A tryptophan in a loop marks one side of the binding site on the TipAS antibiotic-recognition domain-containing protein of Parageobacillus caldoxylosilyticus. The site also includes an isoleucine-rich helix near the amino terminus and a helical stretch studded with lysine and arginine. The binder is a 90-residue minibinder with three helices.

Target sequence: MDYNSIINTIQVIQMKPEWVNPYLTAKERQTIRELVKQSYSKKALRKLTAKGWTEQDHNQHINQYRLFRESLTKLVKKGASPDSPEAQELAAFLMEMIHRRSQGDPDIKEGMKKIWENFNSLPEQEKPKLYTIPDNEREFIKEACIIYHKNKNR

Starting binder sequence: GARAAARRAYRKLLKIHYKLQLRGGSPESVREYRRILRQFYRVLQRNRGASPRRLERIYRRFDRAYERLDRRIEREADEEERRRRRRRRR

Here is the predicted structure of the unmutated complex.
Amino acid sequence: MDYNSIINTIQVIQMKPEWVNPYLTAKERQTIRELVKQSYSKKALRKLTAKGWTEQDHNQHINQYRLFRESLTKLVKKGASPDSPEAQELAAFLMEMIHRRSQGDPDIKEGMKKIWENFNSLPEQEKPKLYTIPDNEREFIKEACIIYHKNKNR
Amino acid sequence: GARAAARRAYRKLLKIHYKLQLRGGSPESVREYRRILRQFYRVLQRNRGASPRRLERIYRRFDRAYERLDRRIEREADEEERRRRRRRRR
């Protein structure tokens, strides 16, 4: 880590005070902040934030999530089976995204599970649109993941 | 040395930035974060090309400032959690 790296990072933060997620409104960001506080333990939040979050991390996350959502919608729309090769590849992709974000840590994984549960308990109109998955798509990926784990446990 | 001190300050800066993005903070803590960030930037600019020993002192100064801010942010989170518990018990 050197002088130029720190200066460049500070300049980026001053230009973009938040790693702006262009797909969320300010109200939606606040909703997510409340969900985070309700869902993650203090220990999990310390571990999750310990390395920080760069603009590169953010862009990678957004691009991976977008690809996941587009693939999910496409598979459901064409009537693919949750046990099809394409659906199993999507389940594996989701599991890798979860593993990367959790850093393999059980406290962070528990927080990720709870935030998803708390999110789905929100009134529909309060749910941040970016993360709102239609019921049929949600059931599809749930089933695909169940099949994926059964196959991996053999 | 200077490189190790820089790494520590940088990691704390990114950690606090992510905490504030992820769960928010009080207006006071957000303002203090922005104030320290501007100050760190200005001090580094004024000391471009400074000796490793001078830069190390600067990095340690801001590492300590970020440590104090992080402790404040965590205290605020604890107080907010206690208020949430009291409201549920009513």

Every effect described here is computed by assessing the interface of a predicted structure, and neither structures nor outcomes are measured. Each candidate carries one substitution in the binder and is compared with the template, the best design up to that point.

## Candidate 1: position 18

We begin with valine in place of Tyr18, a first-helix residue that rests against the target's Leu48, Thr49, Gly52 and Trp53. The substitution is predicted to be strongly deleterious, and no reliable complex emerges. Valine is probably too short to cover the surface that the aromatic ring spans.

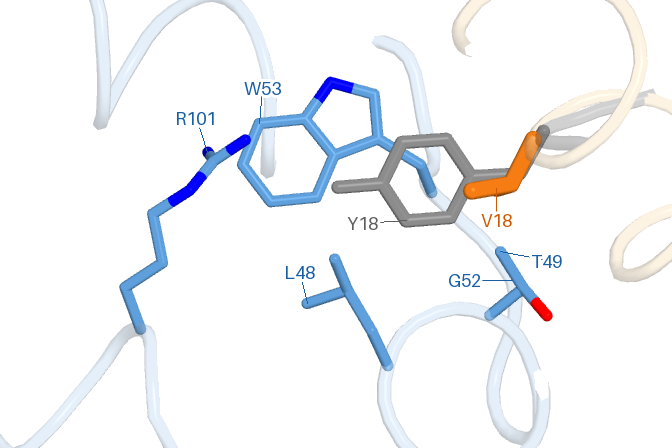
Valine in place of Tyr18, laid onto the template's pose, with the old side chain gray, the new one orange and target residues, including Thr49 and Trp53, blue. Throughout, dashed lines are the polar contacts of just the one model drawn; the text follows the consensus of the predictions, so the two can differ.

## Candidate 2: position 80

Next comes aspartate in place of Glu80, which forms a salt bridge from the third helix to the target's Lys37 but lies near its like-charged Glu34. The predicted effect is neutral. Aspartate keeps the bridge and avoids Glu34, while the binder's Arg84 loses its own bridge to Glu34, so gain and loss may cancel.

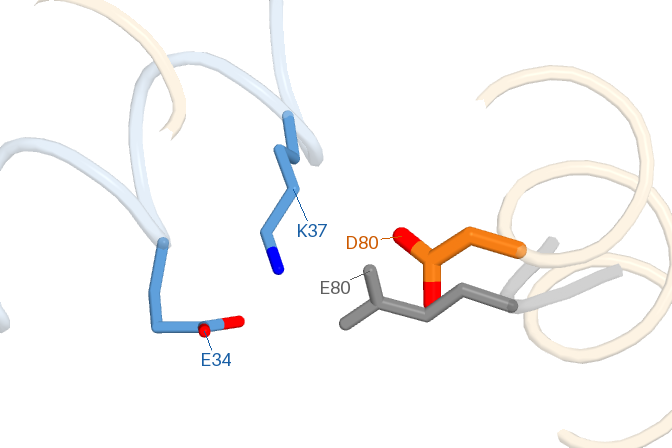
Aspartate in place of Glu80, with target Glu34 and Lys37.

## Candidate 3: position 21

Here we have arginine in place of Gln21. This first-helix glutamine hydrogen-bonds to the backbone of target Pro17, touches Glu18, and bonds through its own backbone to Arg33. By the model, the candidate is far less likely to bind, with no dependable pose. A positive charge so near the target's Arg33 may be unwelcome.

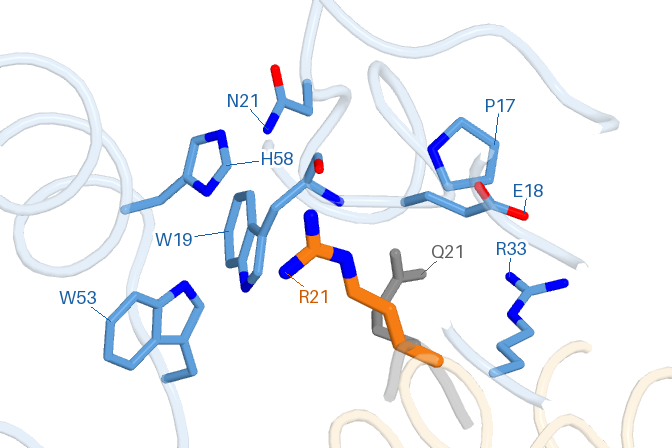
Arginine in place of Gln21, laid onto the template's pose near target Pro17, Glu18 and Arg33.

## Candidate 4: position 24

Consider leucine in place of Gly24, in the loop after the first helix, where the binder just grazes target Arg33. Predicted affinity is much lower, and the binder's placement becomes uncertain. Glycine can adopt backbone angles that strain other residues, and this turn may need that freedom.

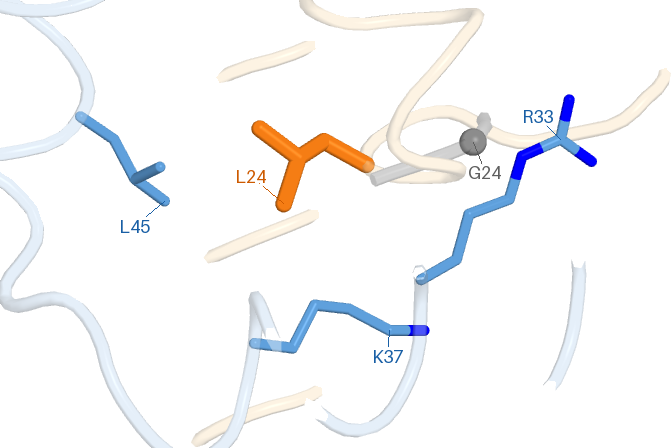
Leucine in place of Gly24, laid onto the template's pose near target Arg33, Lys37 and Leu45.

## Candidate 5: position 19

This candidate has tyrosine in place of Lys19, a first-helix residue that leans on target Thr49. The substitution is predicted to be beneficial. Tyrosine keeps that contact and adds target Leu45, which the binder's Arg23 now also reaches. The ring plausibly covers this nonpolar patch better than a flexible, charged chain does. Tyr19 joins the template.

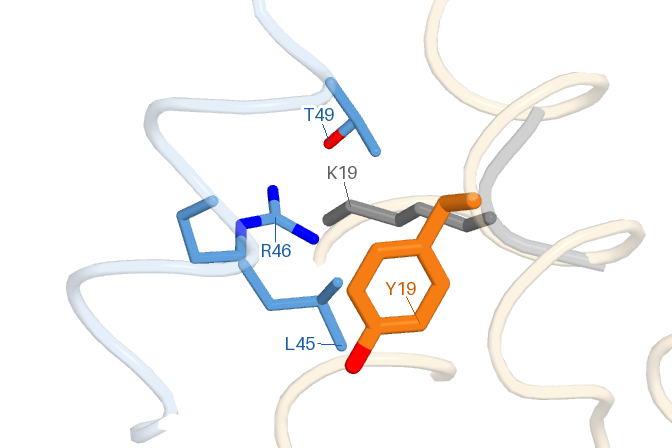
Tyrosine in place of Lys19, with target Leu45, Arg46 and Thr49.

## Candidate 6: position 81

Now take tyrosine in place of Glu81, a third-helix residue with no lasting target contact. The model makes binding far less likely and finds no convincing complex. The interface contacts do not explain why.

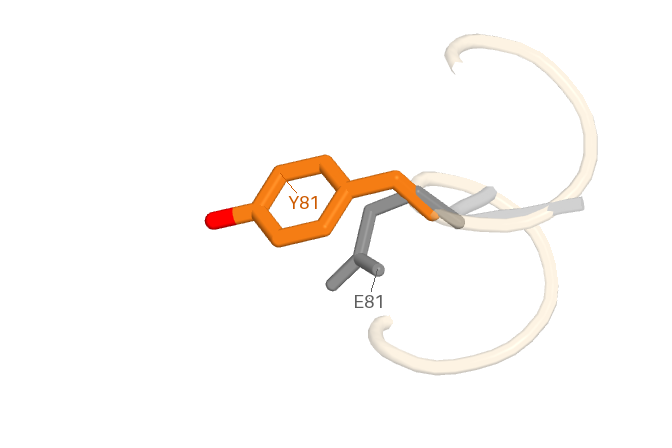
Tyrosine in place of Glu81, laid onto the template's pose, with no target residue close enough to draw.

## Candidate 7: position 33

In the second helix we examine asparagine in place of Tyr33, which only brushes target Ile13. The predicted effect is severely deleterious, leaving no trustworthy pose. So light a contact hardly accounts for this, and the ring may instead support the binder's own fold.

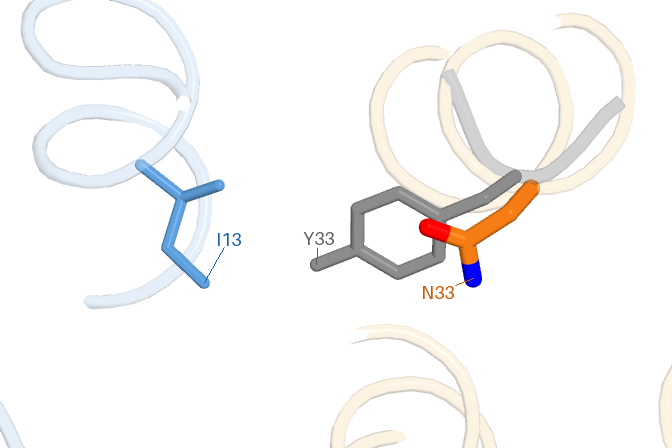
Asparagine in place of Tyr33, laid onto the template's pose near target Ile13.

## Candidate 8: position 23

The substitution is lysine in place of Arg23, which ends the first helix and lies against the target's Leu45 and like-charged Lys37. Predicted affinity is far lower, and the model cannot settle on a complex. Both side chains are long and positive, and the contacts offer no clear reason for the difference.

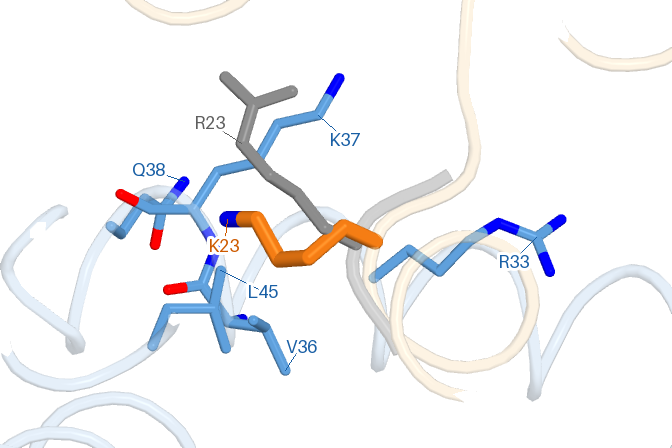
Lysine in place of Arg23, laid onto the template's pose near target Lys37 and Leu45.

## Candidate 9: position 15

We turn to aspartate in place of Lys15, a first-helix residue that touches target Ala50 and sits near the positive Arg46. The candidate is less likely to bind, by the model. Aspartate meets target Thr49 and hydrogen-bonds to it, but leaves Ala50 and forms no bridge to Arg46. Losing the lysine's long chain, which also suits a helix better, may outweigh the relief from repulsion.

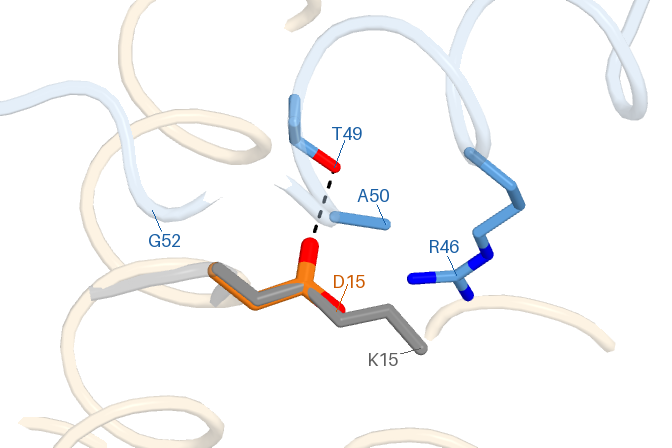
Aspartate in place of Lys15, with target Arg46, Thr49 and Ala50.

## Candidate 10: position 14

Next door is arginine in place of Leu14, which lightly touches the target's Thr9, Gly52, Trp53 and Thr54. This is predicted to be deleterious. Arginine hydrogen-bonds to the backbone of target Gly52, but the binder's Tyr10 and Phe40 both lose contact with target Ile6. The new bond seems to come at the cost of hydrophobic packing.

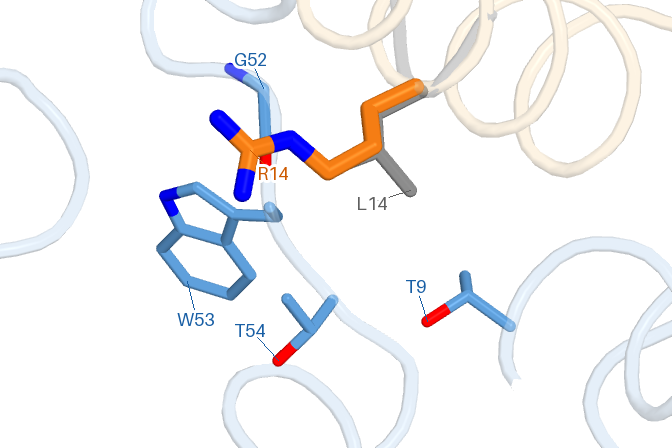
Arginine in place of Leu14, with target Thr9, Gly52, Trp53 and Thr54.

## Candidate 11: position 3

Near the binder's amino terminus comes methionine in place of Arg3, which skims target Met1. Predicted affinity is essentially unchanged. Methionine makes the same faint contact, suggesting that this position contributes little.

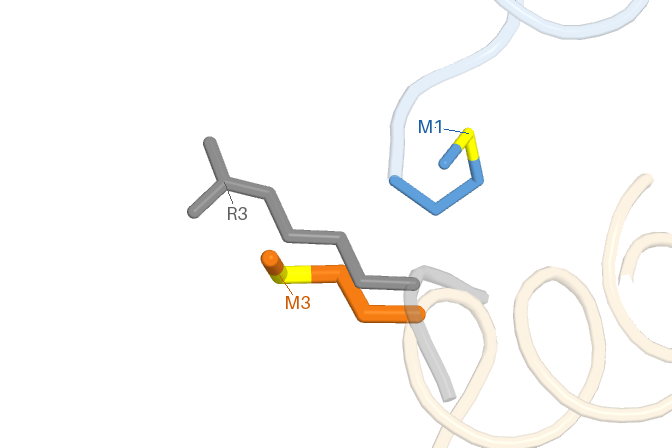
Methionine in place of Arg3, with target Met1.

## Candidate 12: position 78

The third helix receives arginine in place of Asp78, which rests on target Lys42 and forms a salt bridge with it. Binding is much less likely by the model, which yields no credible pose. Reversing the charge presumably turns attraction into repulsion.

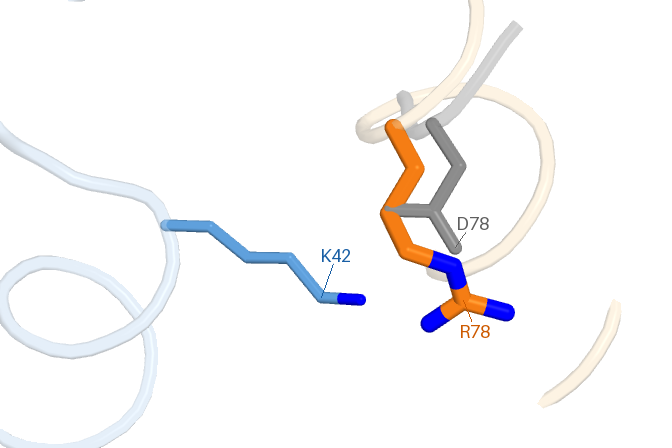
Arginine in place of Asp78, laid onto the template's pose near target Lys42.

## Candidate 13: position 17

Back in the first helix, we have lysine in place of His17, which contacts target Ile13 and Trp19 and hydrogen-bonds to the latter. The substitution is predicted to be highly deleterious, and no well-defined complex results. A long, charged side chain is probably a poor fit between these largely nonpolar residues.

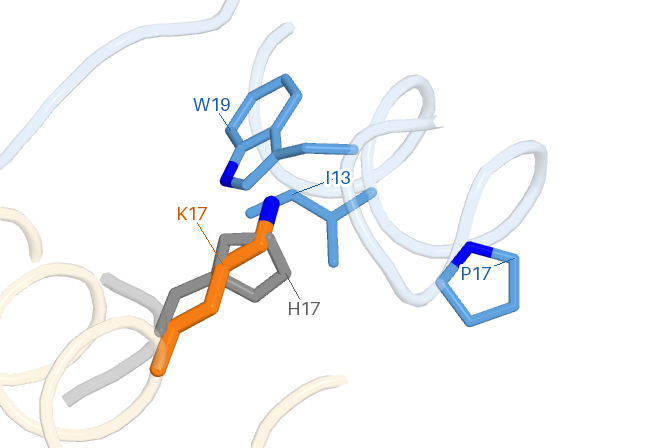
Lysine in place of His17, laid onto the template's pose near target Ile13, Pro17 and Trp19.

## Candidate 14: position 23

This time it is valine in place of Arg23, the neighbor of target Lys37 and Leu45. The change is predicted to be neutral. Valine touches both residues without bringing a like charge. Arginine's charge thus appears dispensable, though the result with lysine remains unexplained.

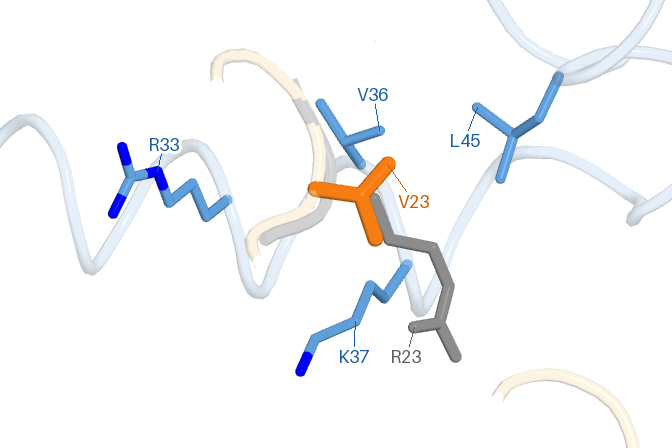
Valine in place of Arg23, with target Lys37 and Leu45.

## Candidate 15: position 17

Consider asparagine in place of His17, which sits against target Ile13 and hydrogen-bonds to Trp19. Predicted affinity is higher. Asparagine retains only the Ile13 contact, so added contacts at this position cannot be the cause. Taken with the lysine result, this suggests a snug space that suits a small, uncharged side chain. Asn17 joins Tyr19 in the template.

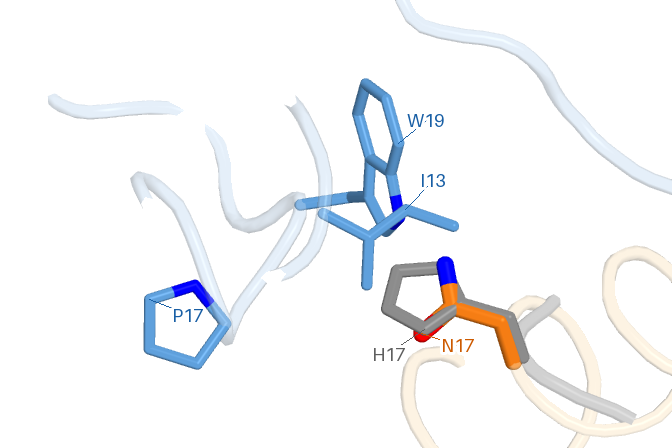
Asparagine in place of His17, with target Ile13, Pro17 and Trp19.

## Candidate 16: position 70

Here the third helix carries glutamate in place of Asp70, a salt-bridge partner of target Arg46. The model finds binding about as likely as before. Glutamate makes no persistent target contact, so this bridge seems expendable, perhaps because the binder's Glu74 also pairs with Arg46.

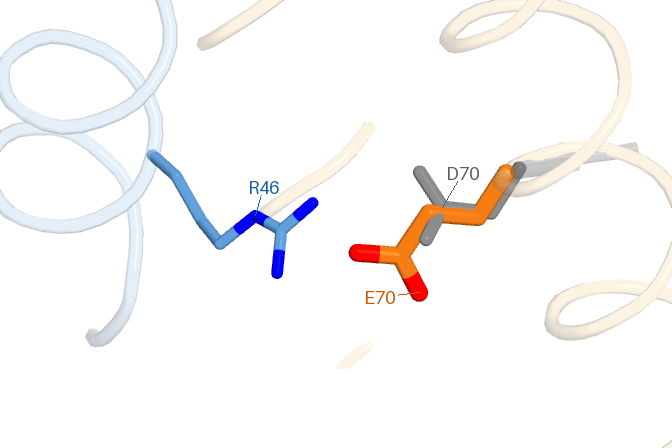
Glutamate in place of Asp70, with target Arg46.

## Candidate 17: position 21

Now take phenylalanine in place of Gln21, which hydrogen-bonds to the target's Pro17 and Arg33 and touches Glu18 and Val20. The predicted effect is neutral. The hydrogen bonds disappear, and the ring lies against target Glu18, Trp19 and Arg29. Packing apparently compensates, which also suggests that bulk alone is not arginine's problem here.

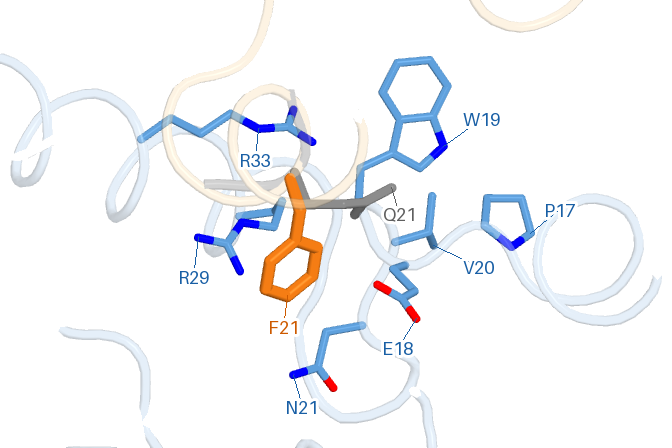
Phenylalanine in place of Gln21, with target Glu18, Trp19, Arg29 and Arg33.

## The resulting design

The best design overall is candidate 15, with tyrosine in place of Lys19 and asparagine in place of His17. Its predicted affinity is far higher than the starting binder's, and its interface is modelled with confidence.

Final binder sequence: GARAAARRAYRKLLKINYYLQLRGGSPESVREYRRILRQFYRVLQRNRGASPRRLERIYRRFDRAYERLDRRIEREADEEERRRRRRRRR

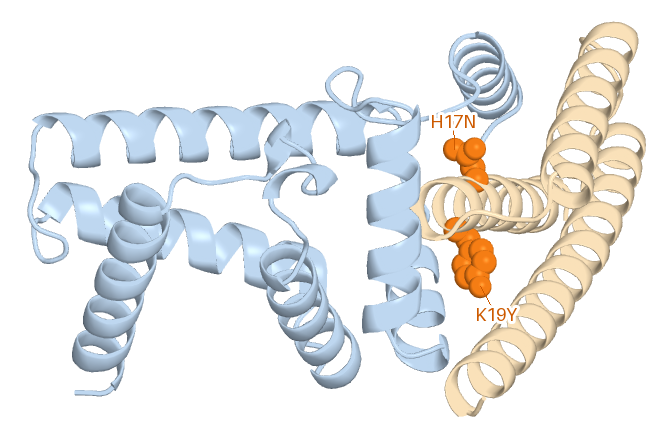
The whole final complex, with the target pale blue, the binder pale orange and the side chains that differ from the start as orange spheres.

## What the target wants

The predictions favor aromatic residues at binder positions 18 and 19. Tyr18 covers the target's Thr49, Gly52 and Trp53 and hydrogen-bonds to Arg101, while Tyr19 covers Leu45, Arg46 and Thr49. Position 17 does best with a small, uncharged side chain against target Ile13. Position 21 accepts glutamine or phenylalanine, and position 23 arginine or valine.

The target's Tyr3, Ile6, Ile7 and Ile10 meet a hydrophobic face formed by the binder's Tyr10, Leu13, Leu37, Phe40, Tyr41, Leu44 and Tyr59, although none of these is tested by substitution. On the third helix, the models favor acidic residues at positions 78 and 80, opposite target Lys42 and Lys37.

The predictions argue against positive charge at binder positions 14, 17, 21 and 78, lysine at 23, aspartate at 15 and shrinking Tyr18. They also favor keeping the binder's Gly24, Tyr33 and Glu81, even though these make little or no contact with the target.